The target was a head-tail joining protein from Halomonas, or possibly one domain of it. The site was a surface of strands and loops, engaged by an antibody Fv.

Target sequence: MSFSDLSDRLDEAVMEHLADTQSGTYTPATGDPVTLPVIVERDVERTVGGYQGTVVERRTELSVLLADLPDAKRGETITVGSDTWVLETPLANDGRWITWKVKPERP

Starting Fv: VH: EVQLQQSGAELVRPGASVKLSCKASGYTFTDYFMHWVKQTPVHGLEWIGAIDPYDGEVVYNQKFKGKATLTADISSTTAYMELRSLTSEDSAVYFCISYNILHQDDYWGQGTTLTVSS VL: DIVMTQSPSSLAVSAGEKVTLSCKSSQSFSGSSRLKSYLAWYQQKPGLSPTLLIYWISTRHSGVPDRFTGSGSGTDFTLTITSVQAEDLAVYYCKQGDLPWTFGGGTKLEIK

This is the structural model for those sequences.
Amino acid sequence: MSFSDLSDRLDEAVMEHLADTQSGTYTPATGDPVTLPVIVERDVERTVGGYQGTVVERRTELSVLLADLPDAKRGETITVGSDTWVLETPLANDGRWITWKVKPERP
Amino acid sequence: EVQLQQSGAELVRPGASVKLSCKASGYTFTDYFMHWVKQTPVHGLEWIGAIDPYDGEVVYNQKFKGKATLTADISSTTAYMELRSLTSEDSAVYFCISYNILHQDDYWGQGTTLTVSS
Amino acid sequence: DIVMTQSPSSLAVSAGEKVTLSCKSSQSFSGSSRLKSYLAWYQQKPGLSPTLLIYWISTRHSGVPDRFTGSGSGTDFTLTITSVQAEDLAVYYCKQGDLPWTFGGGTKLEIK
Repeated sequence: MSFSDLSDRLDEAVMEHLADTQSGTYTPATGDPVTLPVIVERDVERTVGGYQGTVVERRTELSVLLADLPDAKRGETITVGSDTWVLETPLANDGRWITWKVKPERP
Repeated sequence: EVQLQQSGAELVRPGASVKLSCKASGYTFTDYFMHWVKQTPVHGLEWIGAIDPYDGEVVYNQKFKGKATLTADISSTTAYMELRSLTSEDSAVYFCISYNILHQDDYWGQGTTLTVSS
Repeated sequence: DIVMTQSPSSLAVSAGEKVTLSCKSSQSFSGSSRLKSYLAWYQQKPGLSPTLLIYWISTRHSGVPDRFTGSGSGTDFTLTITSVQAEDLAVYYCKQGDLPWTFGGGTKLEIK
């Protein structure tokens, strides 16, 4: 297996990940709604630190491109299909993608 | 302009507790996580923990669980760290750091020197 | 915990010289959904608090002069100062930004 073959396989994984992108509508506190690509990952298990040690948390994560949504605020919403998600906690920003912990607007 | 004003130097005896404060201004207090770091010549910079003022959640470094308690008061935009059962090993400069992952900004307070002396 | 090891522990150079500071991590660090490591560099001038120089390995924080350059990958990272100025007298720390944060032991830079 050549280095070129490995590189091609990595590119395919990246393209498959991008194919999971959906259209979402961001609703700012002020101004007009914005349509943008989003990635929603439901029921993600994460290990987090807490007062009594390591805790497993199940959560929904929502990722957007930094270029599309650099200034979103906690408490604002993004609607994807019939689901409306509240931006709860910014989790990651790698310079291209911002990942948010989100909760449903209505339980 | 972002400013973190920490409480003044403390001289305390072993076994006592102390509560250090960090008054924030110039930004939306609930947009940034407040971190605390200990600096000593022997161990350098050690992360103690962080509090999210938005919901009051705290994450501690395991090394400091039971030693440090982090709280925040949104109305006064002030974060607090209480250190309990002080020993000479707790003598250090303590910094608060306001950090926002969205902007990759962090701002450090001026530091509070704690001296624990018998 | 991820151990960050810096070298050298100290050095002295003449103004205008190029310096390269090393930071090595005991393991790779990453979080879910991240494309870049949370590797940062800080400058602590005498008597002052640390200030952010570089984040995401190589991105200069606002207002940081072009002479500061971060690079690296995997577990090996460097901070390069291409033309050291008198005001660069400081201790330089690297930090990995996964929780718990861990810092290198620092490199003290002096100007002859």

All structures and affinities here were computer predictions, not measurements. Numbering is sequential along each chain. Binder residues are marked HC (heavy chain) or LC (light chain), and unmarked residues belong to the target.

At the start, HC I101 and HC L102 in CDR-H3 lay against P90 and hydrogen bonded to N93 through their backbones. LC W56 in CDR-L2 covered N93 to G95, while HC D31 and HC D52 formed salt bridges with K73 and R74, respectively.

The first trial changed LC S to D at position 32 and L to Y at position 35, both in CDR-L1. Predicted affinity was about the same. Neither original residue had a steady contact. In a shifted pose, LC Y35 packed on A92 and LC R34 paired with E41, but LC D32 found no partner, and the starting design remained the parent sequence.

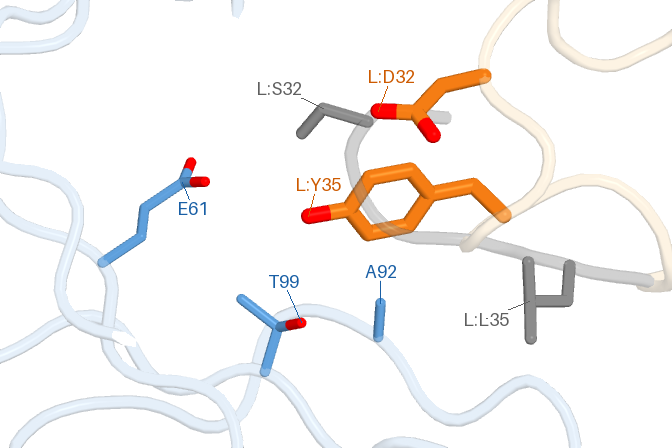
LC S to D at 32 and L to Y at 35 near E61, A92 and T99, with old side chains gray, new ones orange and target residues blue. These views use one predicted model apiece and draw its polar contacts as dashes; the text counts only contacts that most of the models share.

Trial 2 changed HC L to Q at position 102 and H to K at position 103, in CDR-H3. Predicted affinity was higher, and this became the parent sequence. The leucine had rested on P90, I98 and W100. As the pose moved, the glutamine kept I98 and the N93 bond, reached P70 to A72, and hydrogen bonded to the A72 backbone. An amide can satisfy exposed backbone as leucine cannot, which may have helped, though the substitutions were not separated. HC K103 only grazed D71.

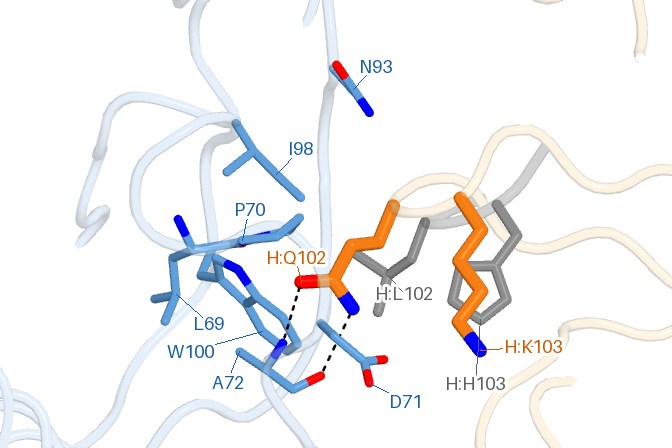
HC L to Q at 102 and H to K at 103, with P70, D71, A72, N93 and I98.

Trial 3 made LC R to P at position 34 and Y to T at position 38, and predicted affinity came out lower. The arginine had only brushed D94, whereas the proline packed on H17, I39 and W97 in a new pose. LC T38 lost the tyrosine's faint touch on L91. With CDR-L1 also gaining contacts at E61, A92 and D94, the drop had no evident explanation.

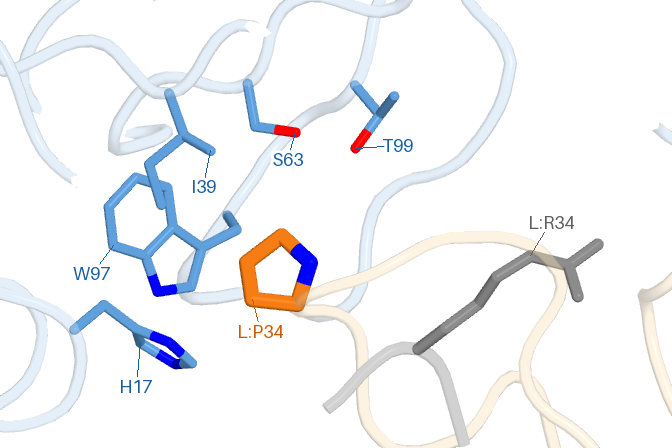
LC R to P at 34, with H17, I39 and W97.

Trial 4 paired HC Q to E at position 104 with LC R to K at position 34. This gave lower predicted affinity. The pose shifted, HC E104 skimmed N93 as the glutamine had, and LC K34 lost the marginal D94 contact. Added negative charge near a loop bearing D94 was one possible cost.

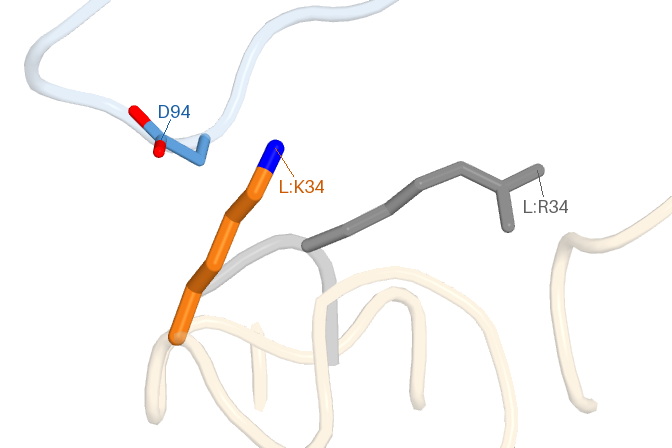
LC R to K at 34, with D94.

In trial 5, HC Q to L at position 102 came with LC R to P at position 34, and predicted affinity fell. The leucine returned to P90, I98 and W100, giving up the A72 hydrogen bond. In this altered pose the proline had no steady partner, and new packing of HC Y60 on Y51 apparently did not compensate.

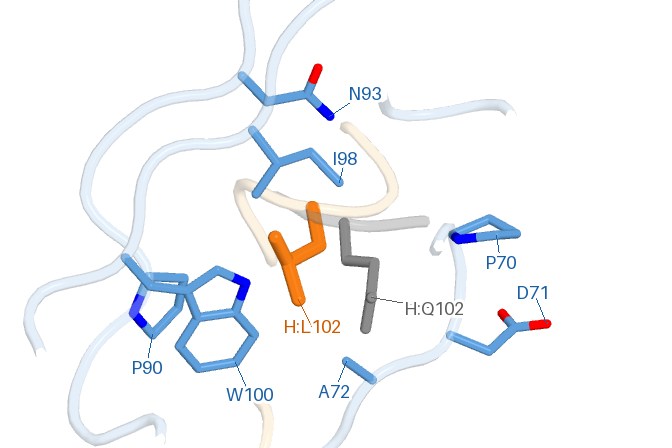
HC Q to L at 102, with A72, P90, I98 and W100.

Trial 6 changed LC S to K at position 33 and W to S at position 56. Predicted affinity was lower. The tryptophan had covered N93, D94 and G95 and hydrogen bonded to the N93 backbone, none of which the small serine retained. That seemed the likelier cause, since the shifted pose otherwise brought LC K33 onto E16 and HC Q104 onto N93.

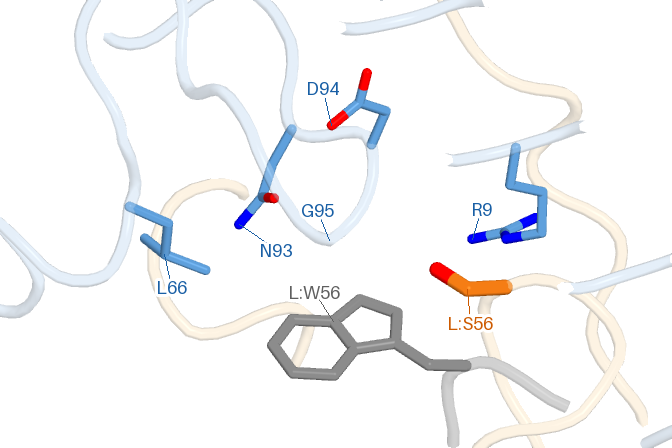
LC W to S at 56, with N93, D94 and G95.

Trial 7 combined HC Y to S at position 54, in CDR-H2, with LC W to F at position 56. The result was lower predicted affinity. Phenylalanine still covered N93 to G95, but without an indole NH it could not bond to the backbone. HC S54 traded aromatic packing on R74 for a hydrogen bond. Either loss could have mattered.

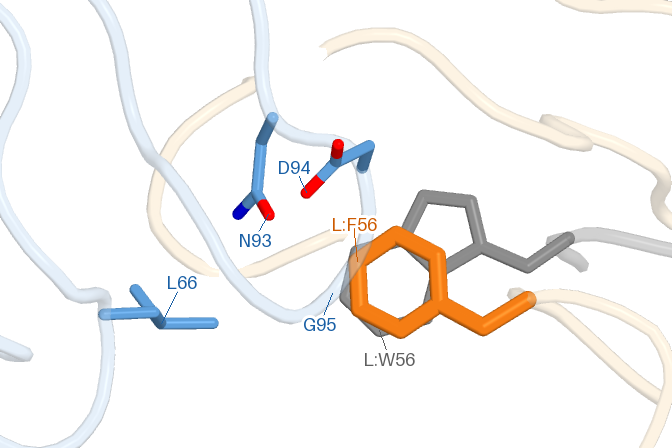
LC W to F at 56, with N93, D94 and G95.

For trial 8, the substitutions were HC Q to L at position 102 and LC Y to L at position 38, and predicted affinity dropped. HC L102 exchanged the P70 to A72 contacts for P90 and W100. LC L38 packed on D94 and LC R34 on E41, so the missing A72 bond was a plausible, though unisolated, cause.

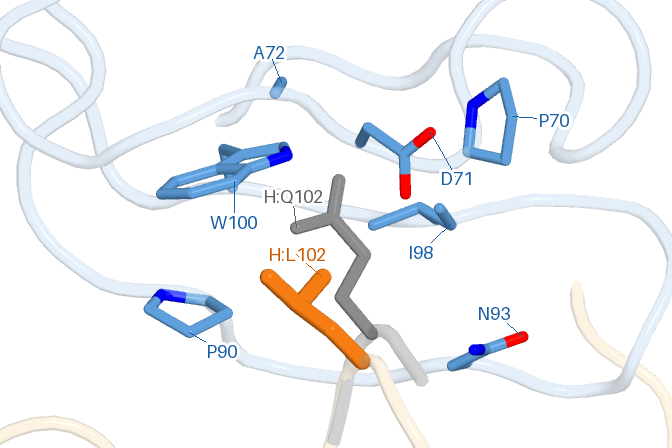
HC Q to L at 102, with P70, D71, A72, P90 and W100.

Trial 9 introduced LC L to G at position 35 and Y to I at position 38, leaving predicted affinity essentially unchanged. The isoleucine packed on D94, which the glycine just reached. As the pose shifted, HC Q102 swapped P70 for W100 and HC T30 lost its backbone bond to R74, so gains and losses may have cancelled.

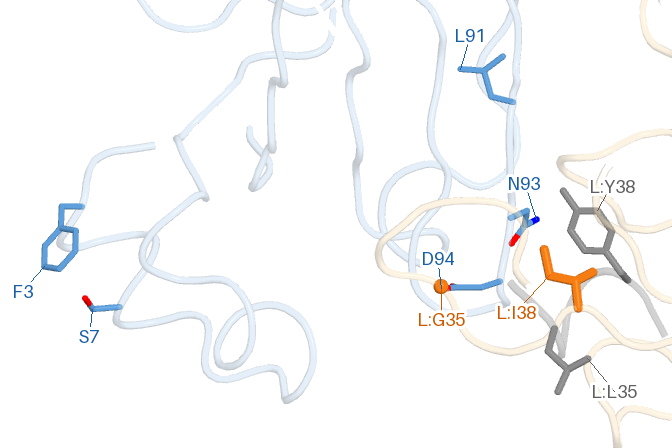
LC L to G at 35 and Y to I at 38, with L91, N93 and D94.

Trial 10 joined LC R to P at position 34 with P to Q at position 100, in CDR-L3. Predicted affinity rose, making this the parent sequence. LC P34 settled on S63 and W97, and LC Q100 lightly met T47 to G49, where the old proline had no steady contact. The new pose sacrificed contacts with R74 and P70 but engaged the framework: HC Y60 bonded backbone to backbone with G49 and packed on Y51, and HC Q62 bonded to the G50 backbone. Given the earlier results with LC P34, the benefit probably depended on this combination and its pose.

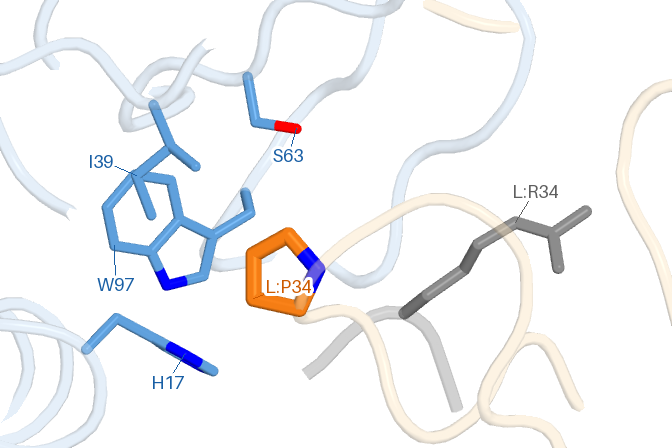
LC R to P at 34, with H17, I39, S63 and W97.

Trial 11 made HC V to A at position 58 and LC Y to T at position 38. Predicted affinity was higher, and both were carried forward. HC A58 grazed G49 just as valine had. The threonine gave up the tyrosine's packing on D94, but LC S33 and LC K36 gained backbone hydrogen bonds to E41 and D94, and LC P34 reached I39. Removing the ring perhaps let CDR-L1 settle in this pose, although the same substitution had been part of a less favorable pair in trial 3.

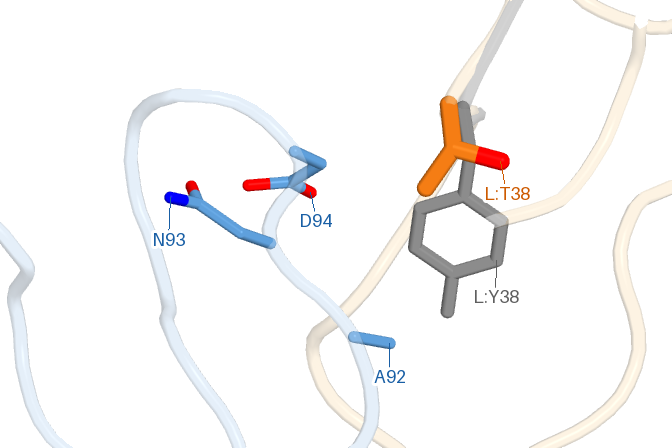
LC Y to T at 38, with A92, N93 and D94.

In trial 12, HC Q to L at position 102 and LC S to Q at position 30 left predicted affinity about level. The leucine lost the A72 bond but packed on D71, P90 and W100, while LC position 30 stayed out of contact. New hydrogen bonds from LC G31 to R46 and LC Q100 to T47 may have offset the loss.

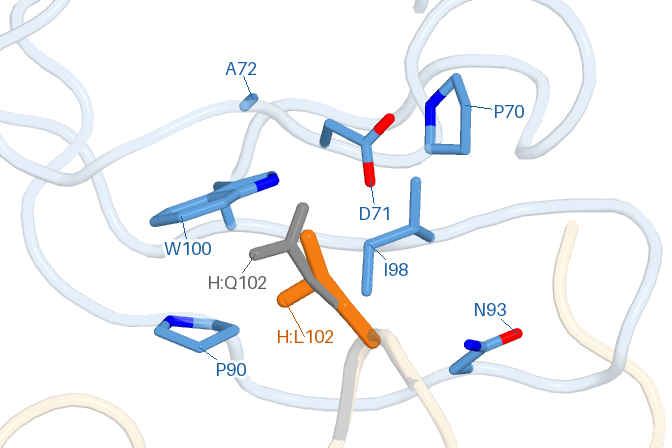
HC Q to L at 102, with D71, A72, P90 and W100.

Trial 13 changed HC F to L at position 33, in CDR-H1, and I to W at position 101. Lower predicted affinity followed. The leucine lost the phenylalanine's packing on T89. The tryptophan spread onto I98 and W100 while HC Q102 lost D71 and W100, suggesting crowding within CDR-H3. HC D55 also ended up near the like-charged E88.

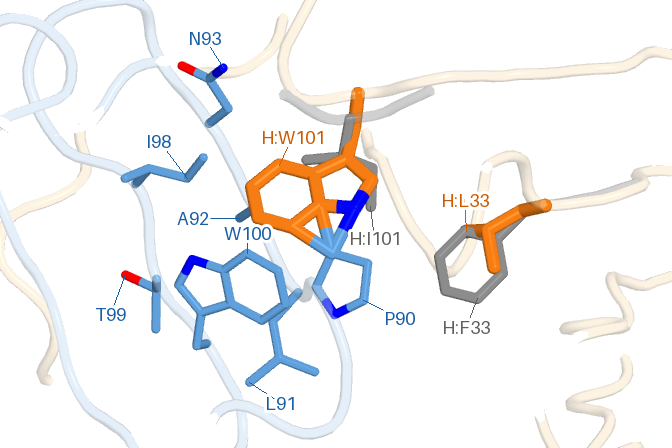
HC F to L at 33 and I to W at 101, with P90, A92, I98 and W100.

Trial 14 tested LC P to K at position 34 and S to A at position 37, with no clear change in predicted affinity. The lysine kept H17, I39 and S63, lost W97 and formed a salt bridge with E41. LC K36 meanwhile lost its bridge to E16, possibly an even trade. LC A37 shed only a slight touch on D94.

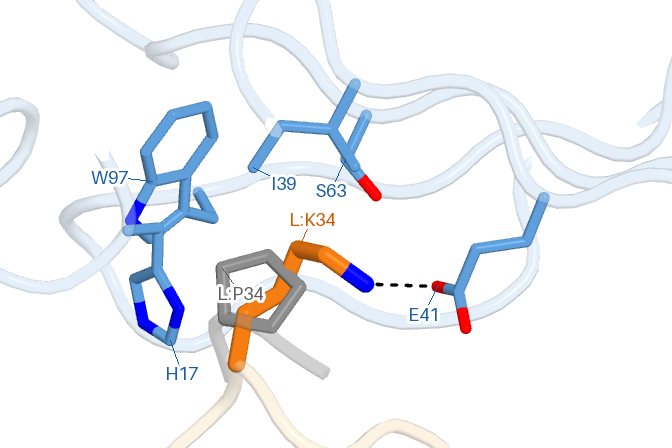
LC P to K at 34, with H17, I39, E41, S63 and W97.

Trial 15 brought HC A to Q at position 58 and LC S to R at position 32. Predicted affinity held steady. HC position 58 still only skimmed G49. The serine had hydrogen bonded to E61 and packed on T99. The arginine made a salt bridge with E61, but nearby R46 and R59 and the loss of the LC S33 bond to E41 may have erased any advantage.

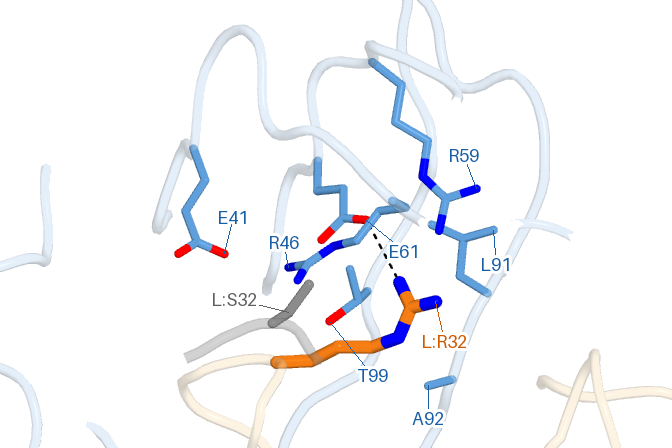
LC S to R at 32, with R46, R59, E61 and T99.

Trial 16 combined HC Q to L at position 102 with LC L to G at position 35, and predicted affinity stayed similar. HC L102 again lacked the A72 bond. LC G35 replaced packing on A92, D94 and W97 with a backbone bond to D94, and its neighbors lost polar contacts with E16, E41 and D94. The contacts did not explain why so much was tolerated.

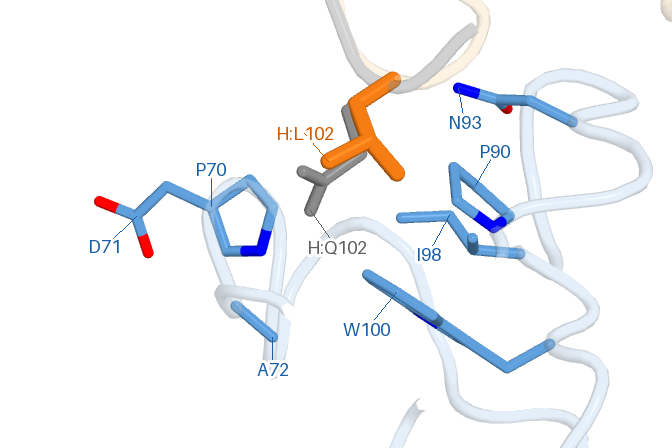
HC Q to L at 102, with A72, P90, I98 and W100.

In trial 17, LC G to S at position 31 and S to G at position 32 made little difference to predicted affinity. LC S31 brushed R46 as the glycine had. LC G32 dropped the E61 bond and T99 packing, and LC S33 lost E41, suggesting that these contacts contributed little.

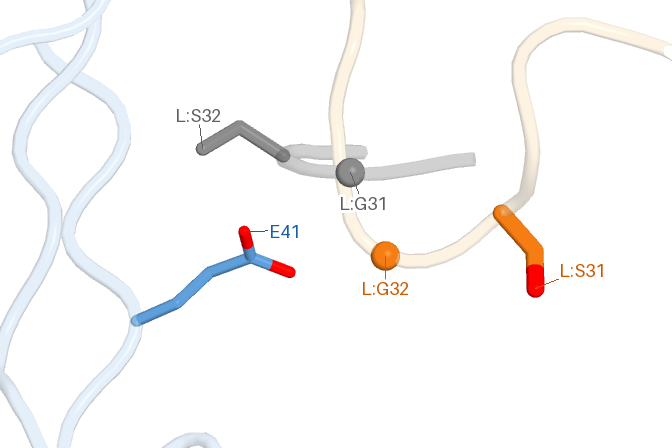
LC G to S at 31 and S to G at 32, with E41.

Trial 18 changed HC V to I at position 59 and LC S to I at position 37. Predicted affinity was much the same. The isoleucines only skirted G49 and D94, respectively, much like their predecessors, so the extra bulk apparently found little to fill, though LC T38 gained packing on D94.

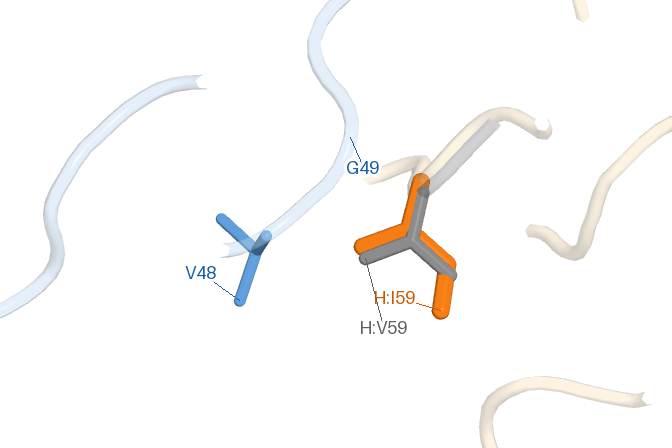
HC V to I at 59, with V48 and G49.

The best design was that of trial 11, with far higher predicted affinity than the start and a confidently modelled interface. It carried HC A58, HC Q102, HC K103, LC P34, LC T38 and LC Q100.

Final Fv: VH: EVQLQQSGAELVRPGASVKLSCKASGYTFTDYFMHWVKQTPVHGLEWIGAIDPYDGEAVYNQKFKGKATLTADISSTTAYMELRSLTSEDSAVYFCISYNIQKQDDYWGQGTTLTVSS VL: DIVMTQSPSSLAVSAGEKVTLSCKSSQSFSGSSPLKSTLAWYQQKPGLSPTLLIYWISTRHSGVPDRFTGSGSGTDFTLTITSVQAEDLAVYYCKQGDLQWTFGGGTKLEIK

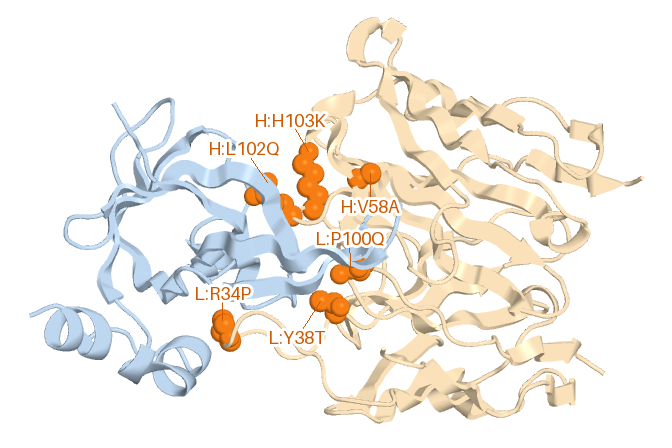
The final complex, with target pale blue, binder pale orange and substituted side chains as orange spheres.

Overall, the predictions favored a binder that gripped P90 to G95, with backbone bonds from HC positions 101 and 102 to N93 and a tryptophan at LC position 56 supplying both a broad ring and a hydrogen bond donor. Glutamine at HC position 102 reached the A72 backbone, although leucine was tolerated in the later designs. The favored design also kept aromatics at HC positions 33 and 54 against T89 and R74, an acid at HC position 52 for R74, and framework hydrogen bonds from HC Y60, HC Q62 and HC G66 along G49 to T54. In that pose, proline or lysine suited LC position 34 near I39, and a small threonine suited LC position 38.

The predictions argued against replacing LC W56, shrinking those HC aromatics or enlarging HC I101, with the caveat that every substitution was tested in a pair. Extra positive charge near E41 or E61 and added bulk at the interface edge brought no predicted gain.